The target is a RelE/ParE family toxin from a type II toxin-antitoxin system of Bacillota.

Target sequence: MYSLVLSKSSQKFLKKISDKGLMDKIRTELARIKEDYTIGSRKTGDLKGFWSLDVYYNKTNYEICYELIEDKGKFILVVLIGTRENFYKEVKRYIKTKH

The binder is a nanobody of 126 residues, numbered sequentially along the chain rather than by an antibody scheme.

Starting sequence: QVQLVESGGGLVQAGGSLRLSCAASGRTFSDLTVGWFRQAQGKEREFVATIGWSGGRTYYTNSVKGRFTISRDDATNTVYLQMNSLKPEDTAIYYCAASDFVFRDDPSDEAFYEYWGQGTQVTVSS

Co-folded model of the target and the binder:
Amino acid sequence: MYSLVLSKSSQKFLKKISDKGLMDKIRTELARIKEDYTIGSRKTGDLKGFWSLDVYYNKTNYEICYELIEDKGKFILVVLIGTRENFYKEVKRYIKTKH
Amino acid sequence: QVQLVESGGGLVQAGGSLRLSCAASGRTFSDLTVGWFRQAQGKEREFVATIGWSGGRTYYTNSVKGRFTISRDDATNTVYLQMNSLKPEDTAIYYCAASDFVFRDDPSDEAFYEYWGQGTQVTVSS
Repeated sequence: MYSLVLSKSSQKFLKKISDKGLMDKIRTELARIKEDYTIGSRKTGDLKGFWSLDVYYNKTNYEICYELIEDKGKFILVVLIGTRENFYKEVKRYIKTKH
Repeated sequence: QVQLVESGGGLVQAGGSLRLSCAASGRTFSDLTVGWFRQAQGKEREFVATIGWSGGRTYYTNSVKGRFTISRDDATNTVYLQMNSLKPEDTAIYYCAASDFVFRDDPSDEAFYEYWGQGTQVTVSS
């Protein structure tokens, strides 16, 4: 079982949530990823190496982007949580700044 | 499922010390981030301290730095808050809280924590 680590960007997203139902839904899905990271979709192309899980709540699509890190122990880094709009652009920005 | 139980609260004079304990049942603390929050009468609940999973980083709110120490004992599945140099303003109900997540930034938002104890009263008399 991998530890699940929230990035600074993911923590900022969670801090902005005022809807308790949305917070509970996202926490539940993060716990599911921690138990089995393969429940999401493995990304390809420009996003190779990342996974995403779609979360539908109250007519809004949210997406959780995460990656497996094995450098200093095995953990899942939740890179970004956000609305589906512009999500691809935000993940690509993360990739550029990480390198 | 995690059930958290706090203990060690009580009445103490200013300048005194107390050690709070938080025990978990159902799961080990070794894969949880554990923290302490407190709520004084008439105030919102506030962050006190957190300790990450085994060997993890500690974080303290500024008003308790140097006086409070959070620690964990994985052998007894217990997290402690050692409170020294207590002040009347430390009077509050202290809550143990836990999260399945490891935080890379400020862990002080109570919304990050999904498991909560019932609280233990600490009263510091002047």

The site comprises a target strand running from S3 to L6, a helix bearing K8, Q11, L14 and K15, and a further helical stretch bearing R27, L30 and K34. The nanobody meets it mainly through CDR3, where all substitutions lie unless noted. All structures here are models, so every effect on binding is a prediction rather than a measurement.

## Variant 1: position 113

Binder Y113 only grazes target R27. Changing Y to M at position 113 is worth a look because it is predicted to impair binding. No reliable pose emerges. So light a contact explains little, though the ring may support the loop's shape.

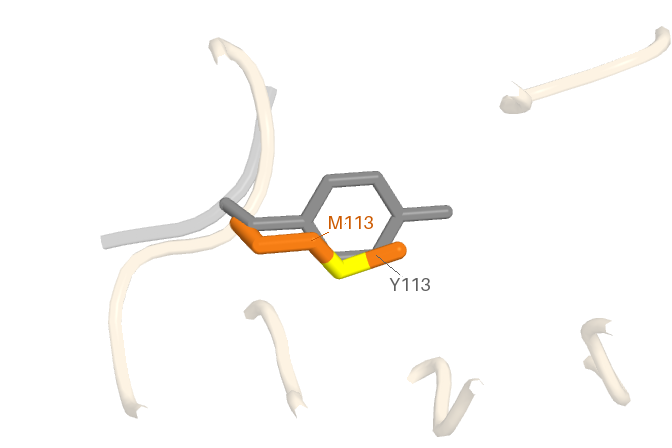
Y to M at position 113, with no target residue near enough to draw; close-ups show old side chains in gray, new ones in orange and target residues in blue. Throughout, dashed lines are the polar contacts of just the one model drawn; a bond that most other predictions lack is treated as absent in the text.

## Variant 2: positions 53 and 105

This variant changes W to H at position 53, in CDR2, and D to S at position 105. W53 brushes target S3, while D105 rests against target K8 and hydrogen-bonds through its backbone to Q11.

The predicted hold on the target is stronger, and both substitutions are carried forward. H53 has no lasting contact, S105 keeps the aspartate's contacts, and binder D100 loses a backbone hydrogen bond to target K34. These contacts do not explain the gain, and neither substitution can be credited alone.

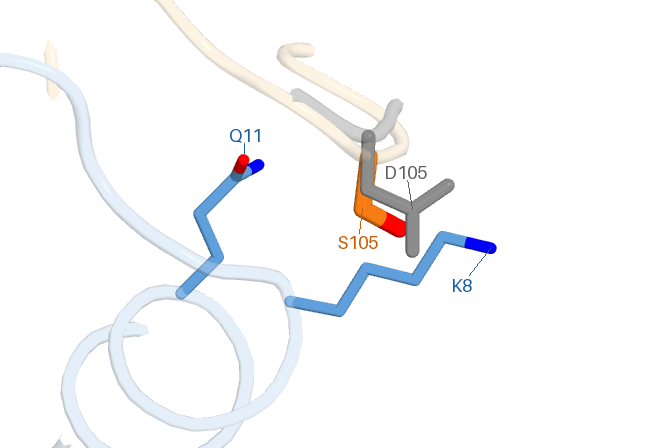
D to S at position 105, with target K8 and Q11.

## Variant 3: positions 103 and 104

Next come F to Q at position 103 and R to Y at position 104. F103 lies against target L6 and Q11. R104 leans on target V5 and L77, and its backbone bonds to L6 and Q11.

In the prediction, this binder falls far short of the best design so far. It has no dependable pose. Losing the nonpolar ring beside target L6 could be responsible, as could crowding by the tyrosine.

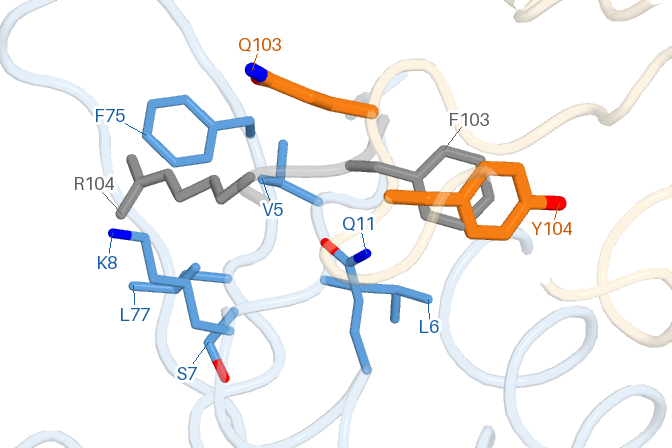
F to Q at position 103 and R to Y at position 104, overlaid on the earlier pose near target V5, L6, Q11 and L77.

## Variant 4: position 105

Binder S105 touches target K8 and bonds through its backbone to Q11. With S to G at position 105, the binder is predicted to engage much less tightly, and its placement becomes uncertain. Glycine offers no side chain to K8 and probably loosens a stretch of backbone that must line up with the target.

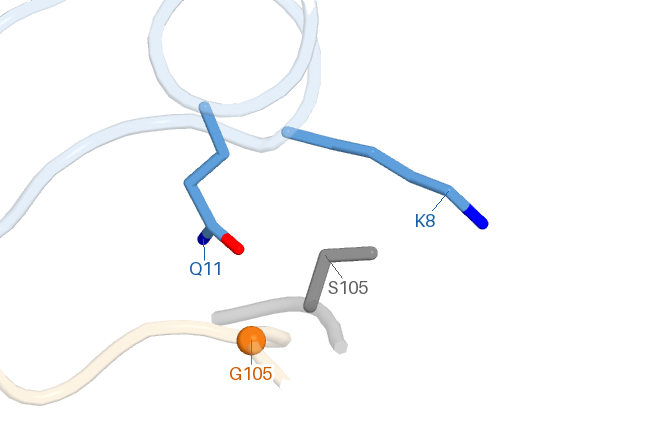
S to G at position 105, with target K8 and Q11.

## Variant 5: positions 101 and 112

Here the substitutions are F to T at position 101 and F to L at position 112. F101 sits among target L4, L6, R27 and L30, and F112 touches target Q11.

The computed effect on binding is strongly detrimental, and no pose can be trusted. Small, polar threonine is probably a poor match for the leucine patch, although the second lost ring may also matter.

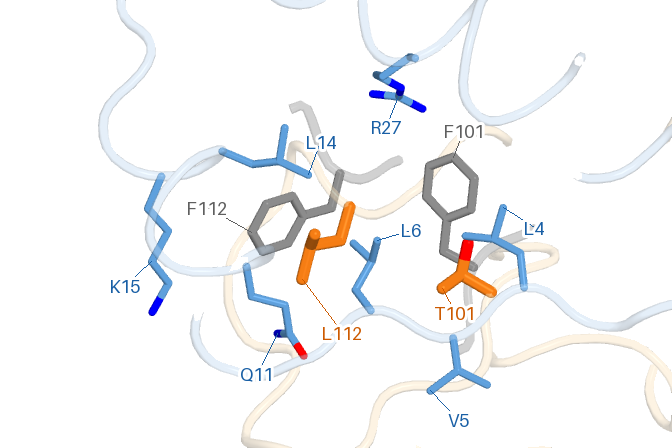
F to T at position 101 and F to L at position 112, with target L4, L6, Q11, L14 and R27.

## Variant 6: positions 101 and 112

The same rings, facing the target's leucine patch and Q11, now undergo F to I at position 101 and F to T at position 112.

One would expect much weaker binding than with the best design so far. Again there is no convincing pose. Isoleucine keeps position 101 nonpolar, so hydrophobicity there seems insufficient, at least when F112 is also replaced.

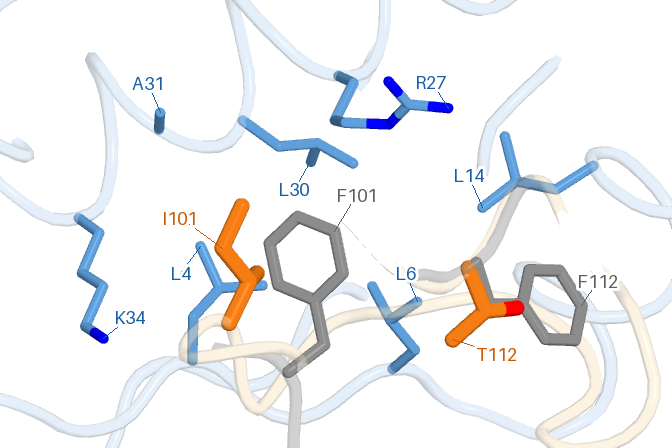
F to I at position 101 and F to T at position 112, overlaid on the earlier pose near target L4, L6, L14 and L30.

## Variant 7: positions 104 and 105

This variant combines R to Y at position 104 with S to T at position 105. The old residues touch target V5, L77 and K8, and their backbones bond to L6 and Q11.

The pair merits attention because it sharply impairs predicted binding. The binder finds no settled position. Y104 also appears in variant 3, which casts suspicion on it, but it is never tested alone.

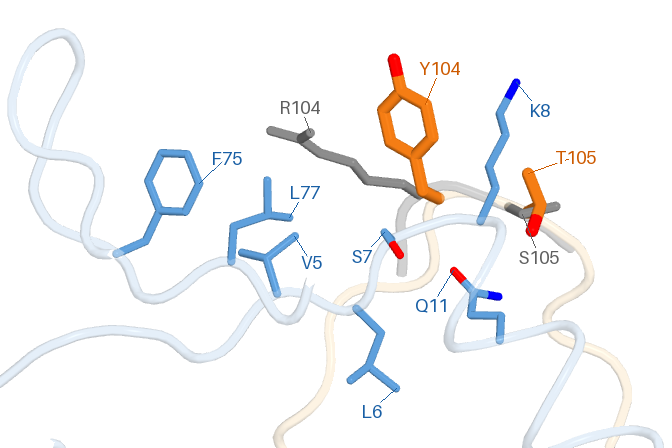
R to Y at position 104 and S to T at position 105, overlaid on the earlier pose near target V5, L6, K8 and Q11.

## Variant 8: position 104

Binder R104 extends over target V5 and L77. With R to E at position 104, the modelled hold is stronger, and this becomes the best design so far.

E104 keeps the backbone bonds to target L6 and Q11, but its side chain now lies against S7 and hydrogen-bonds to the backbone of K8. K8 begins a helix, where exposed backbone NH groups welcome a carboxylate, so helix capping is a likely reason. Elsewhere, binder D109 gains contact with target K15, and binder D100 trades its salt bridge to target K34 for a backbone hydrogen bond.

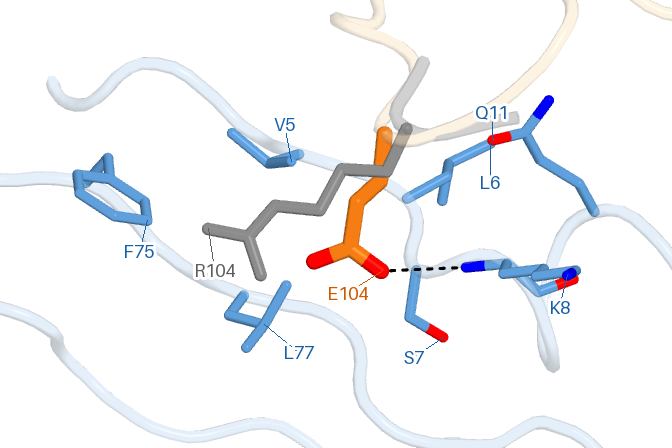
R to E at position 104, with target V5, L6, S7, K8, Q11 and L77.

## Variant 9: positions 105 and 109

The substitutions are S to K at position 105 and D to E at position 109, whose old residues touch target K8 and K15, respectively.

This binder is predicted to underperform by a wide margin. Both positions keep their partners, but the pose shifts. A lysine beside target K8 may be repelled, though the longer acid at 109 could contribute.

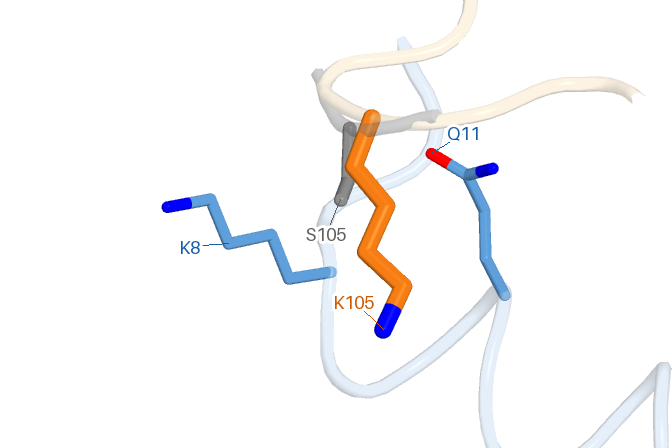
S to K at position 105, with target K8 and Q11.

## Variant 10: position 54

Binder S54, in CDR2, has no consistent target contact. With S to R at position 54, the binder is expected to engage about as tightly as before. The arginine finds no steady partner either, which probably explains the indifference, and it is not kept.

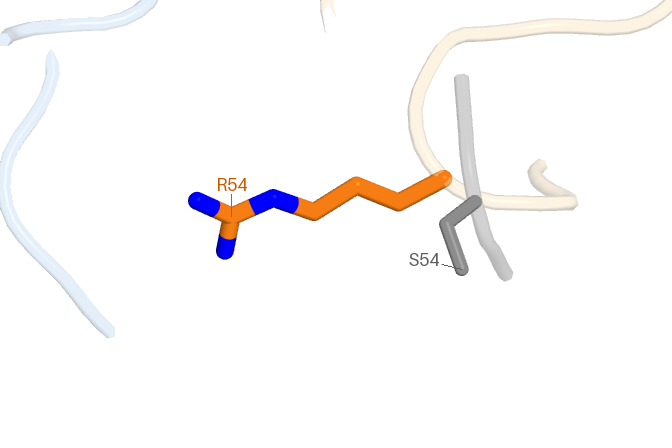
S to R at position 54, with no target residue near enough to draw.

## Variant 11: positions 112 and 113

Now F changes to V at position 112 and Y to F at position 113. F112 spans target Q11, L14 and K15, while Y113 skims target R27.

The predicted effect is highly unfavorable. V112 reaches only L14, F113 still skims R27, and binder D100 loses its bond to target K34. Valine seems too short to cover this helix face, but the missing tyrosine hydroxyl may share the blame.

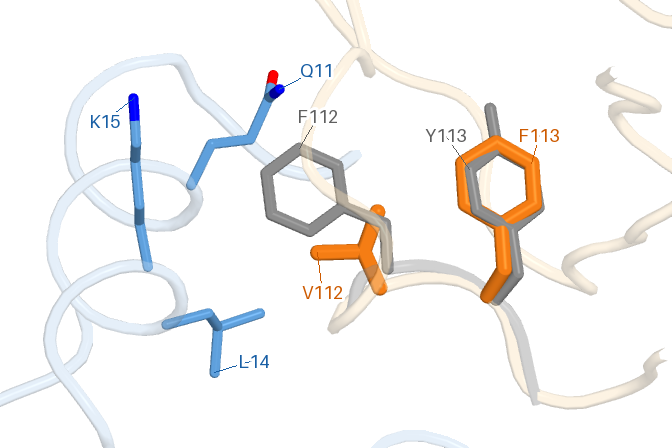
F to V at position 112 and Y to F at position 113, with target Q11, L14 and K15.

## Variant 12: positions 103 and 106

This variant makes F to Y at position 103 and D to P at position 106. F103 contacts target L6 and Q11, and the backbone of D106 bonds to Q11.

One would expect far weaker binding. Y103 keeps the ring's contacts, but P106 lets go of the target. Binder E104 loses its bond to Q11, D100 loses its bond to K34, and F101 moves from target L4 toward R27. A new salt bridge from binder E114 to target R27 does not compensate. Proline, rigid and lacking a backbone NH, plausibly disrupts the bonding around Q11.

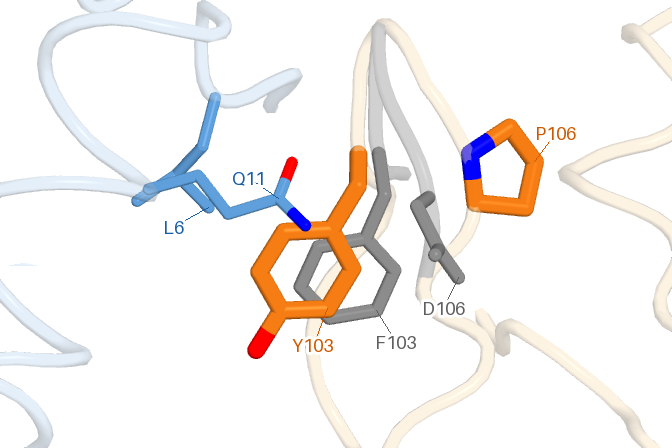
F to Y at position 103 and D to P at position 106, with target L6 and Q11.

## Variant 13: positions 101 and 113

Here F becomes L at position 101 and Y becomes F at position 113. F101 nestles against target L4, L6 and L30, while Y113 lightly touches target R27.

The combination is instructive because it greatly impairs modelled binding. L101 hardly reaches the leucines, and F113 keeps its faint contact. Binder S105 gains a bond to target Q11, but D106 loses one and D109 leaves target K15. Leucine probably underfills the patch, although F113, shared with variant 11, remains a suspect.

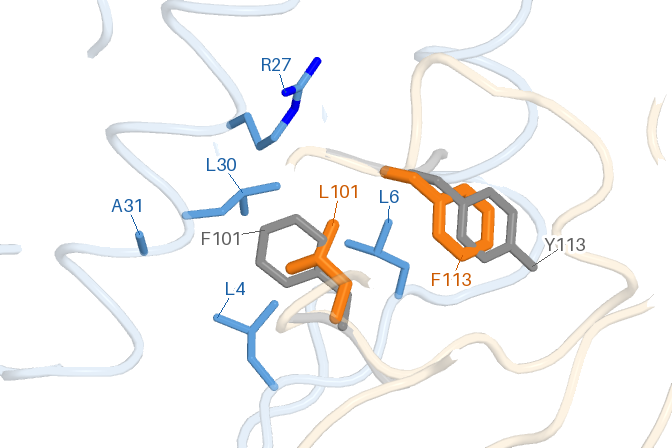
F to L at position 101 and Y to F at position 113, with target L4, L6, R27 and L30.

## Variant 14: positions 103 and 105

The substitutions are F to W at position 103, beside target L6 and Q11, and S to E at position 105, beside target K8 and Q11.

The predicted hold is essentially unchanged, so neither is kept. W103 additionally reaches target L14, and E105 preserves the serine's contacts. Binder F101 gains target A31, while D109 loses K15. There appears to be room for a larger ring, though opposing effects could be cancelling.

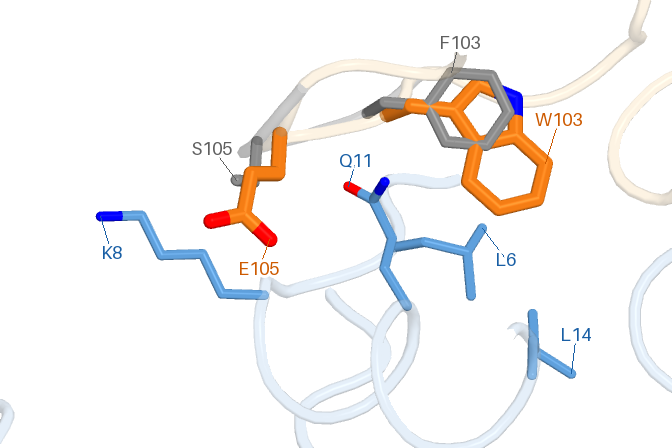
F to W at position 103 and S to E at position 105, with target L6, K8, Q11 and L14.

## Variant 15: position 114

Binder E114 lies against target R27. With E to Y at position 114, the binder is predicted to fare far worse than the best design so far. Tyrosine still touches R27, and binder D31 even gains a salt bridge to target K34. The likely cost is the loss of negative charge near the arginine.

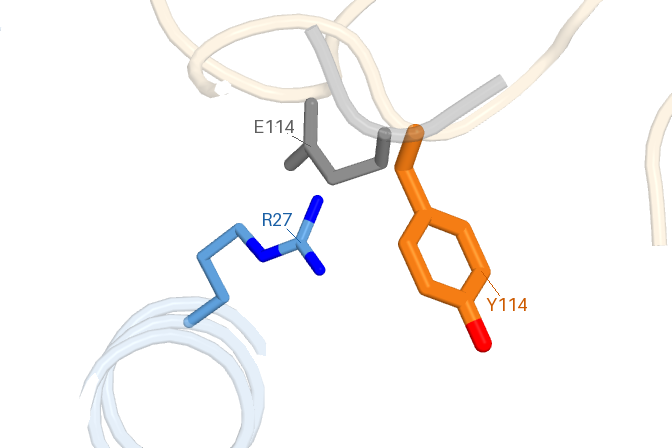
E to Y at position 114, with target R27.

## Variant 16: position 102

Binder V102 touches target V5 and pairs backbone to backbone with L4 and L6. With V to W at position 102, the binder is expected to engage about as tightly, and valine stays. Tryptophan preserves these contacts and adds target S3. The backbone pairing seems to matter more than side-chain size.

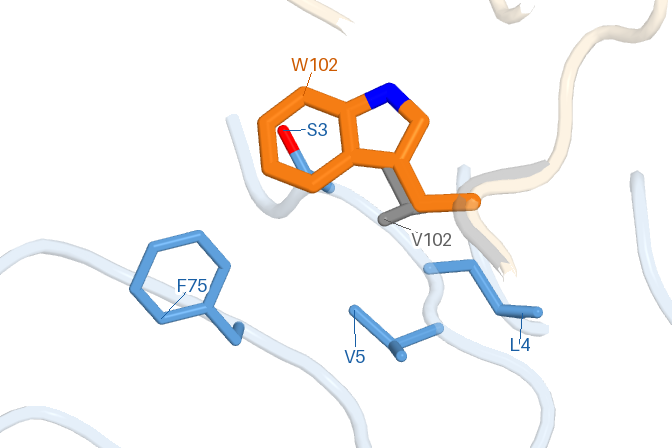
V to W at position 102, with target S3, L4, V5 and F75.

## Variant 17: positions 54 and 102

This variant joins S to R at position 54, in CDR2, with V to N at position 102. S54 has no stable partner, while V102 pairs with the target strand and touches V5.

The computed effect is favorable, and both substitutions are carried forward. R54 now rests on target S3, N102 keeps the valine's contacts, and binder D31 gains a backbone bond to target K34. Since R54 alone is neutral in variant 10, the gain probably needs N102, either by itself or together with the arginine.

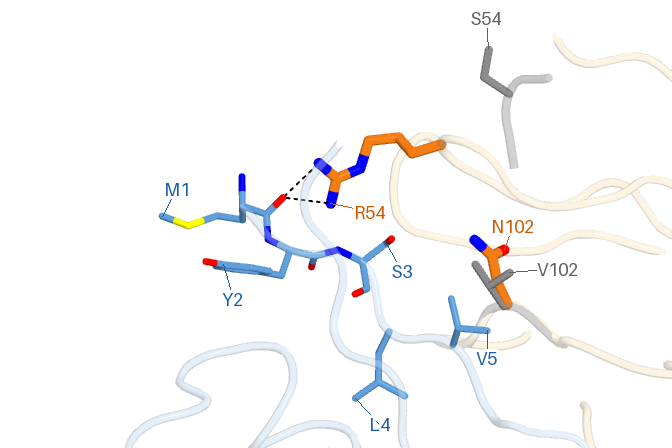
S to R at position 54 and V to N at position 102, with target S3, L4 and V5.

## Variant 18: positions 102 and 104

Next are N to D at position 102 and E to R at position 104. N102 pairs with the target strand, and E104 bonds to the backbone of target K8.

One would expect this variant to bind much more weakly. D102 keeps the pairing, but R104 returns to target V5 and L77, giving up S7 and K8. Binder D109 also loses target K15. This fits the helix-capping explanation, though the new charge at 102 may add to the loss.

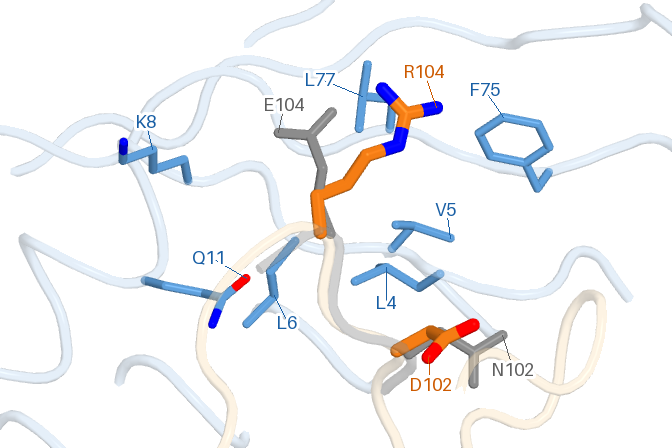
N to D at position 102 and E to R at position 104, with target L4, V5, L6, K8 and L77.

## Variant 19: positions 101 and 112

This variant changes F to Y at position 101 and F to L at position 112. F101 contacts target L4, L6 and L30, and F112 covers target Q11, L14 and K15.

The pair deserves a look because it impairs predicted binding. Y101 keeps the leucine contacts, but L112 retains only Q11, and binder D31 and D100 lose their bonds to target K34. The drop is milder than with other substitutions at 101, perhaps because an aromatic ring remains.

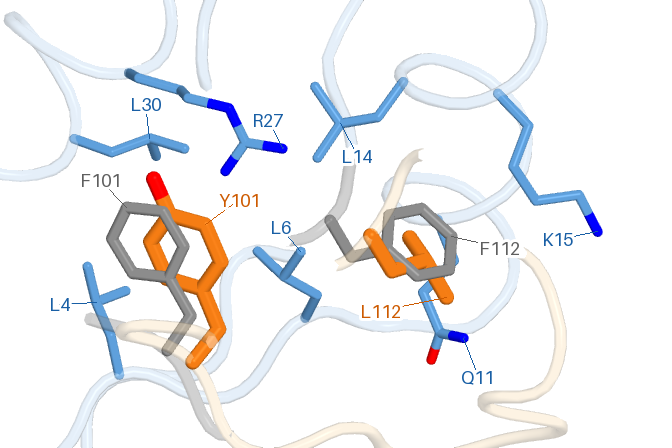
F to Y at position 101 and F to L at position 112, with target L4, L6, Q11, L14, K15 and L30.

## What this target wants

The best design overall is variant 17, which carries H53, R54, N102, E104 and S105. It is predicted to bind far better than the starting nanobody, with moderate confidence in the modelled interface.

Final sequence: QVQLVESGGGLVQAGGSLRLSCAASGRTFSDLTVGWFRQAQGKEREFVATIGHRGGRTYYTNSVKGRFTISRDDATNTVYLQMNSLKPEDTAIYYCAASDFNFESDPSDEAFYEYWGQGTQVTVSS

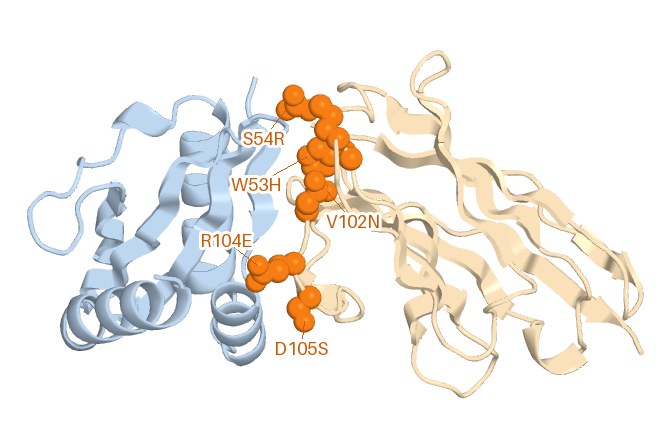
The final complex, with the target in pale blue, the binder in pale orange and side chains that differ from the start as orange spheres.

The predictions favor a CDR3 whose backbone pairs with target L4 and L6 through positions 102 and 104, and bonds to target Q11 through positions 104 to 106. Position 102 accommodates varied side chains, with asparagine in the best design. Serine suits position 105, and CDR2 makes only peripheral contact.

Aromatic rings appear to supply the main packing: F101 on target L4, L6 and L30, F103 on L6 and Q11, and F112 across Q11, L14 and K15. Those positions are tested only in paired substitutions, so their individual weights are uncertain. The evidence is more direct for glutamate at 104, at the helix start by target K8, and at 114, beside target R27.

The predictions argue against glycine at 105, methionine at 113 and tyrosine at 114. Less directly, they disfavor non-aromatic residues at 101, 103 and 112, tyrosine at 104, lysine at 105, proline at 106 and phenylalanine at 113.